Client: My target is a GlcG/HbpS family heme-binding protein from Pseudomonas aeruginosa: MKSTFARQLNSRRAQAFTLALALSTGASAANDRQPGITSVPRLSAEMAQQAVTAAVLACRKEGWKVTASVVNPDGVLQAALRDDGAGPHTVSFSYRKAYSAASYMVDTLKLDQEVQRTPDIQSLRGADETLILGGGIPIRNGAQLIAAIGVSGTPSATIDDRCAQAGIAAIDSALR

The starting minibinder is: MTLEEKMKEIVKPDSKDPEERKKLLDEIAEQLKEKFEANNKPEKAFETAVKKMREAIEQKDYAKARSNFISALEYVFQ

How does it sit?

Consultant: All structures and outcomes here are computed predictions, not measurements. The binder's fourth helix makes most of the contacts, running from target Asp112 and Gln113 past Leu133 and the Thr154–Thr158 stretch to Phe93. Its third helix rests on target Trp64, Pro155, Ser156 and Ile159.

Client: Should I expect A63V+N68D to leave binding intact, or change it?

Consultant: Change it for the better, by prediction, so this mutant becomes the template, our running best. In the fourth helix, Val63 extends alanine's packing on target Gln113 to Asp112 and Gln116. Asp68 keeps asparagine's hydrogen bonds to target Ser156, Ala157 and Thr158, and its charge may strengthen them. Either mutation could be responsible.

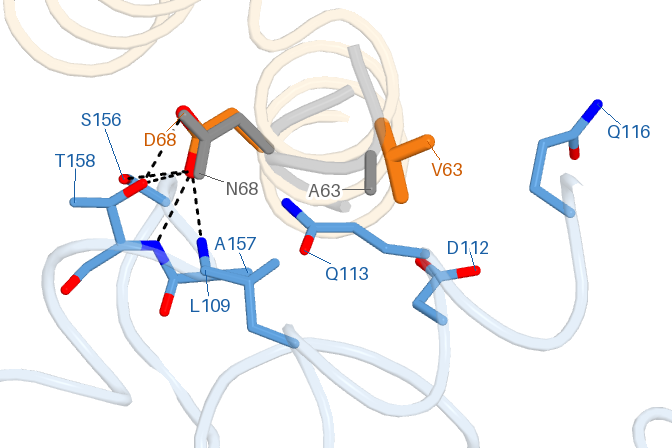
A63V+N68D near target Asp112, Gln113, Gln116 and Ser156–Thr158, with old side chains gray, new ones orange and target residues blue. These views use one predicted model apiece and draw its polar contacts as dashes; the description keeps to bonds found in a majority of the models.

Client: Up, down, or flat: binding after I70V?

Consultant: Predicted down. Valine still touches target Leu133 but is a carbon shorter, so it probably covers that hydrophobic side chain less well. Binder Asp61 also loses a hydrogen bond to target Gln113. Ile70 stays.

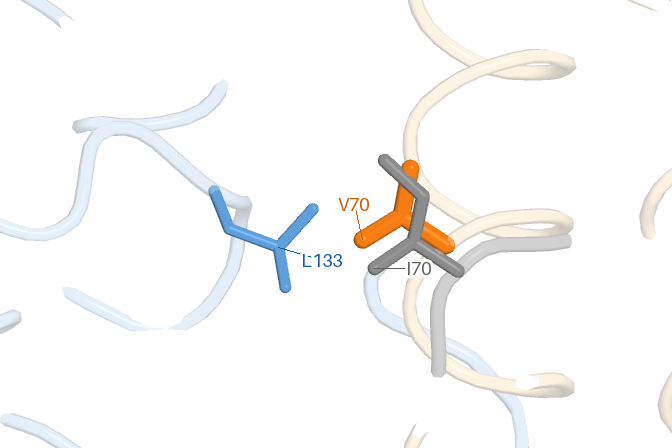
I70V beside target Leu133.

Client: Does Q59E disrupt association with the target?

Consultant: No, predicted association is promoted, and Glu59 joins the template. Neither residue at this third-helix position makes a steady target contact, so the contacts leave the gain unexplained.

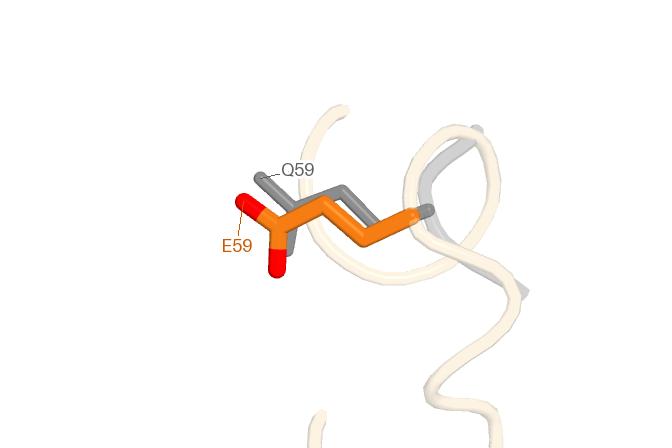
Q59E, with no target residue close enough to draw.

Client: Should I expect V63N to change binding?

Consultant: Yes, much for the worse in the model. Asparagine keeps only target Gln113, giving up Asp112 and Gln116. Valine's branched, nonpolar shape seems to fit against those side chains better, so it remains.

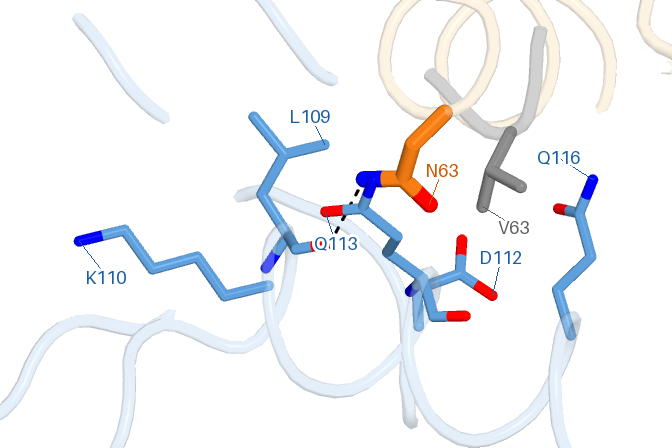
V63N near target Asp112, Gln113 and Gln116.

Client: Up, down, or flat after K64Q+R66N?

Consultant: Predicted binding goes far down, and the template stands. Binder Gln64 hydrogen-bonds to target Gln113 and Thr158, where lysine only grazed Leu109 and Thr158. Asn66 keeps a hydrogen bond to target Gln116 but loses arginine's salt bridge to Asp112. That loss may outweigh the new bonds, though the pair doesn't isolate it.

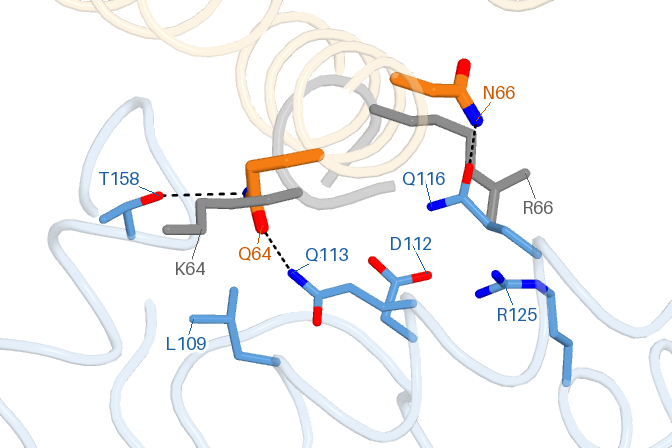
K64Q+R66N near target Asp112, Gln113, Gln116 and Thr158.

Client: Does S71G disrupt association?

Consultant: Yes, severely, according to the prediction. Binder Ser71 nestles against target Ser156 and Ala157 and hydrogen-bonds to the Ala157 backbone. Glycine loses that bond, makes only glancing contacts and may loosen the helix. Serine stays.

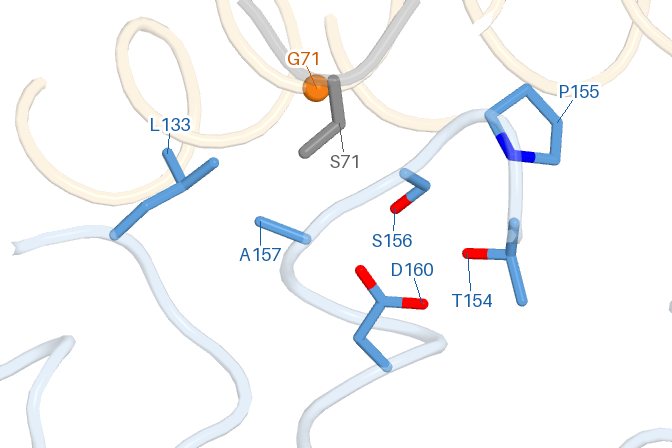
S71G beside target Pro155, Ser156 and Ala157.

Client: Would V63I+R66N leave binding intact?

Consultant: No, computed binding is much worse, so neither is kept. Ile63 touches target Gln113 and Gln116 but no longer Asp112. Asn66 forms no salt bridge and scarcely reaches Gln116. Both positions let go of Asp112, a plausible cause.

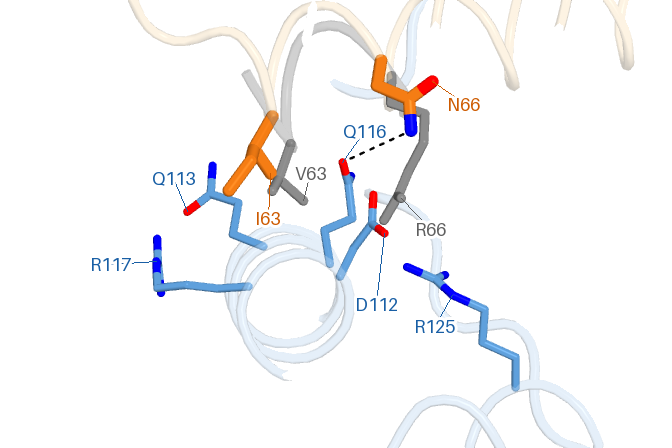
V63I+R66N near target Asp112, Gln113 and Gln116.

Client: Up, down, or flat with A45D+R66N?

Consultant: Far down in the prediction, with no reliable placement of the binder, so the pair is dropped. Binder Ala45, in the third helix, lies against target Trp64 and Pro155, a nonpolar surface unlikely to welcome a charge. Arg66 is gone too, so I can't apportion blame.

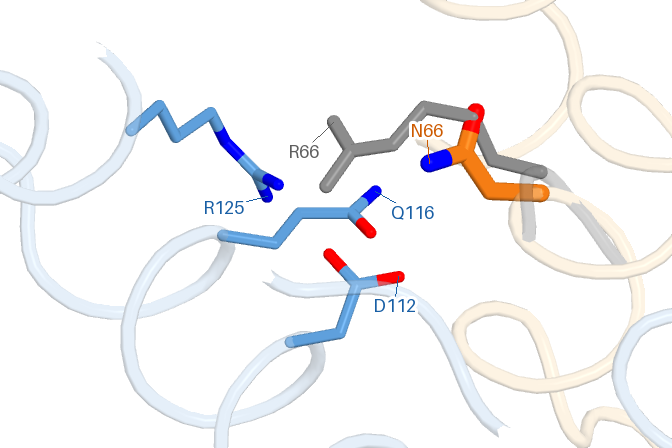
R66N near target Asp112, Gln116 and Arg125.

Client: Does R66K disrupt association?

Consultant: Yes, predicted association suffers greatly. Lysine keeps the salt bridge to target Asp112 and, like arginine, sits near the positive target Arg125, but it loses the hydrogen bond to Gln116. Charge alone appears insufficient: arginine's broad tip can engage both partners, and it stays.

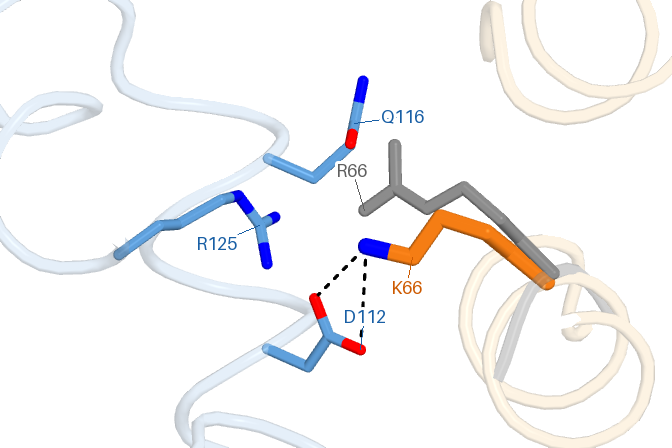
R66K near target Asp112, Gln116 and Arg125.

Client: Should I expect D68S to change binding?

Consultant: Expect a large change for the worse, with no dependable modelled complex. Serine is probably too short to reproduce the hydrogen bonds that aspartate and asparagine both make along target Ser156–Thr158. The template keeps Asp68.

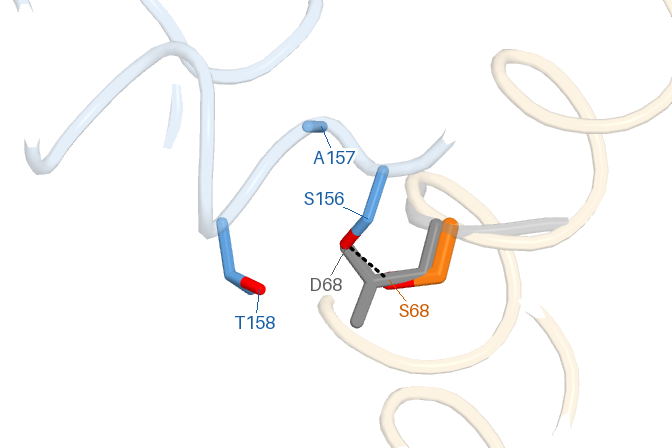
D68S beside target Ser156, Ala157 and Thr158.

Client: Up, down, or flat for D61K+A72M?

Consultant: Predicted sharply down, with the binder's position uncertain, so neither carries forward. Lysine replaces the binder's loop aspartate that bonds to target Gln113. Methionine adds bulk where binder Ala72 makes a backbone-to-backbone hydrogen bond with target Pro155. Either could hurt.

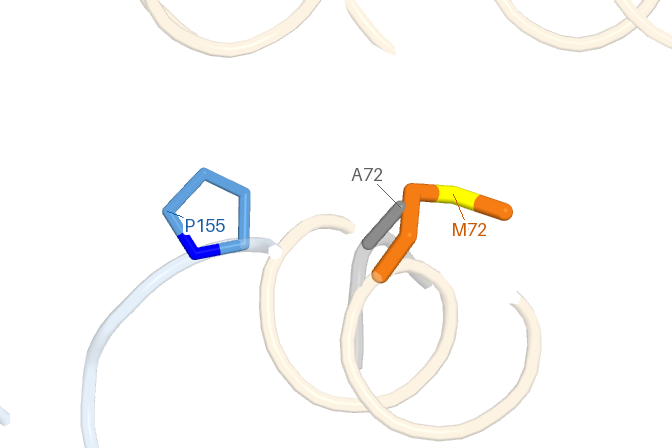
A72M beside target Pro155.

Client: Does A72Y disrupt association?

Consultant: Yes, heavily in the model, which again finds no convincing arrangement. This mutation stands alone, suggesting that the close backbone approach to target Pro155 leaves no room for a large side chain. Alanine stays.

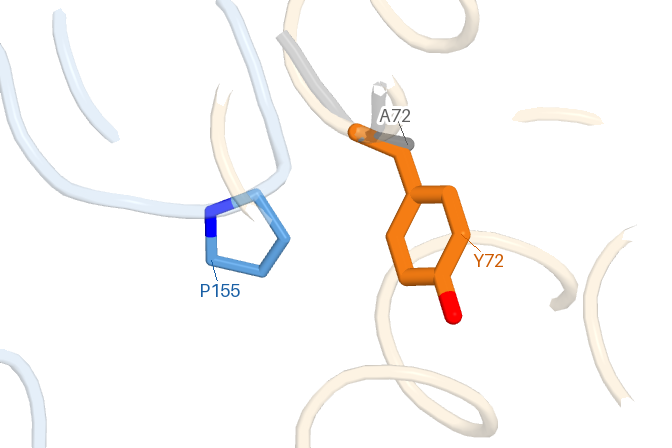
A72Y beside target Pro155.

Client: Would K52R leave binding intact?

Consultant: No, it is predicted to be far worse and is set aside. Binder Lys52, in the third helix, touches target Ser156 and Ile159 near the positive Arg162. Arginine retains that like-charge pairing and loses Ile159, perhaps because its bulkier tip fits poorly. The binder's hydrogen bonds to target Gln113 and Gln116 also disappear.

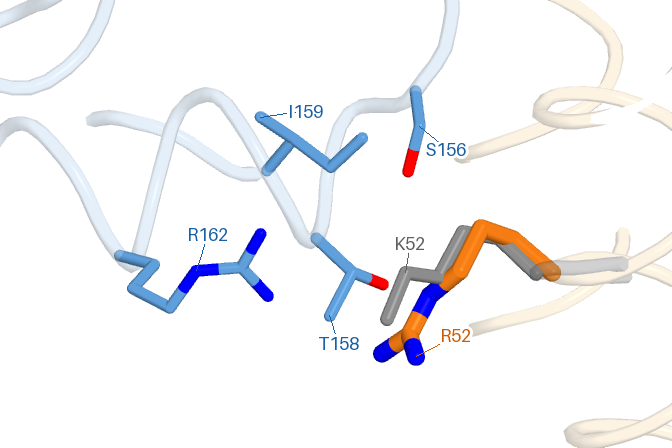
K52R near target Ser156, Ile159 and Arg162.

Client: Up, down, or flat after S71T?

Consultant: Far down by prediction, with no trustworthy binding position. Threonine keeps the hydroxyl, but its extra methyl may crowd target Ser156 and Ala157. Together with the glycine result, this suggests a pocket sized for the template's serine.

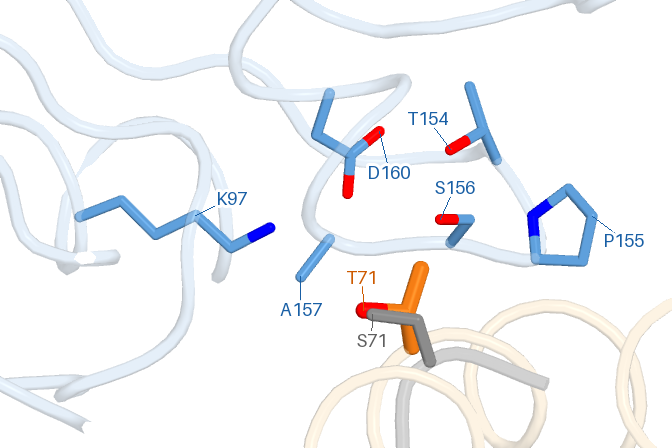
S71T beside target Pro155, Ser156 and Ala157.

Client: Does K64R+E74F disrupt association?

Consultant: No, modelled association improves, and both enter the template. Binder Arg64 settles against target Leu109, which lysine merely brushed. Phe74 keeps glutamate's contact with target Phe93 and adds Leu133, plausibly because an aromatic ring suits that hydrophobic patch better than a charge. Their contributions can't be separated.

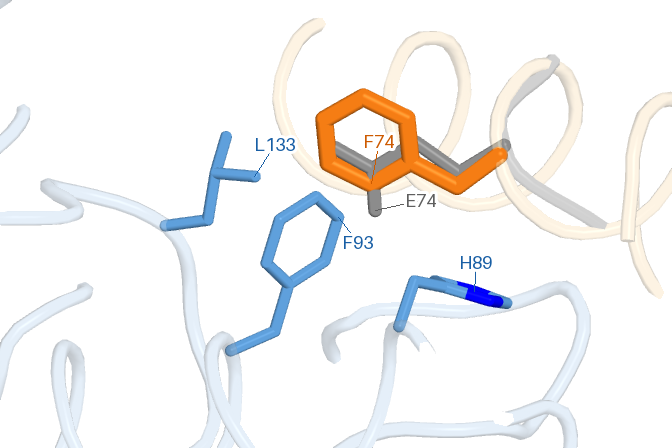
E74F near target His89, Phe93 and Leu133.

Client: Should I expect K52E to change binding?

Consultant: Yes, for the better in the prediction, and it is kept. Glu52 holds on to target Ser156 and Ile159, adds Thr158 and removes the like-charge pairing with Arg162. Relief of repulsion probably helps, consistent with arginine faring poorly here, although no salt bridge appears. Binder Arg64 also gains a hydrogen bond to target Thr158.

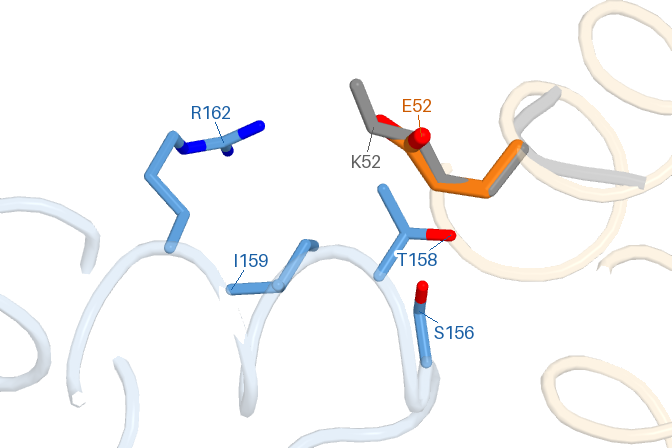
K52E near target Ser156, Thr158, Ile159 and Arg162.

Client: Which design is best overall?

Consultant: The one carrying K52E+Q59E+A63V+K64R+N68D+E74F, with a confidently modelled interface and predicted binding far better than the start: MTLEEKMKEIVKPDSKDPEERKKLLDEIAEQLKEKFEANNKPEKAFETAVKEMREAIEEKDYVRARSDFISALFYVFQ

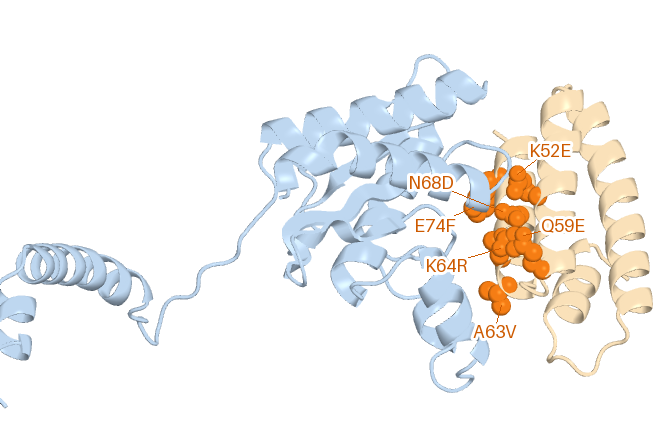
The final complex, with the target pale blue, the binder pale orange and side chains that differ from the start as orange spheres.

Client: What does this target want from a binder?

Consultant: The predictions favor a close fit along target Pro155–Thr158: binder Asp68 for hydrogen bonds, Ser71 for a small hydroxyl and Ala72 for a close backbone approach. Around target Asp112, Gln113 and Gln116, they favor compact, nonpolar Val63 and an arginine at binder position 66 that supplies both a salt bridge and a hydrogen bond.

Target Leu133 and Phe93 appear to want substantial hydrophobic partners, here Ile70 and Phe74, while binder Arg64 reaches target Leu109 and Thr158. Phe74, Arg64 and Asp68 each arrived in a pair, so their individual gains are less certain. Near target Arg162, the predictions prefer an acidic residue at binder position 52, and Glu59 helps for no evident reason.

On the binder, they argue against positive charge at 52, asparagine at 63, replacing Arg66, shortening 68 or 70, glycine or threonine at 71, and bulk at 72.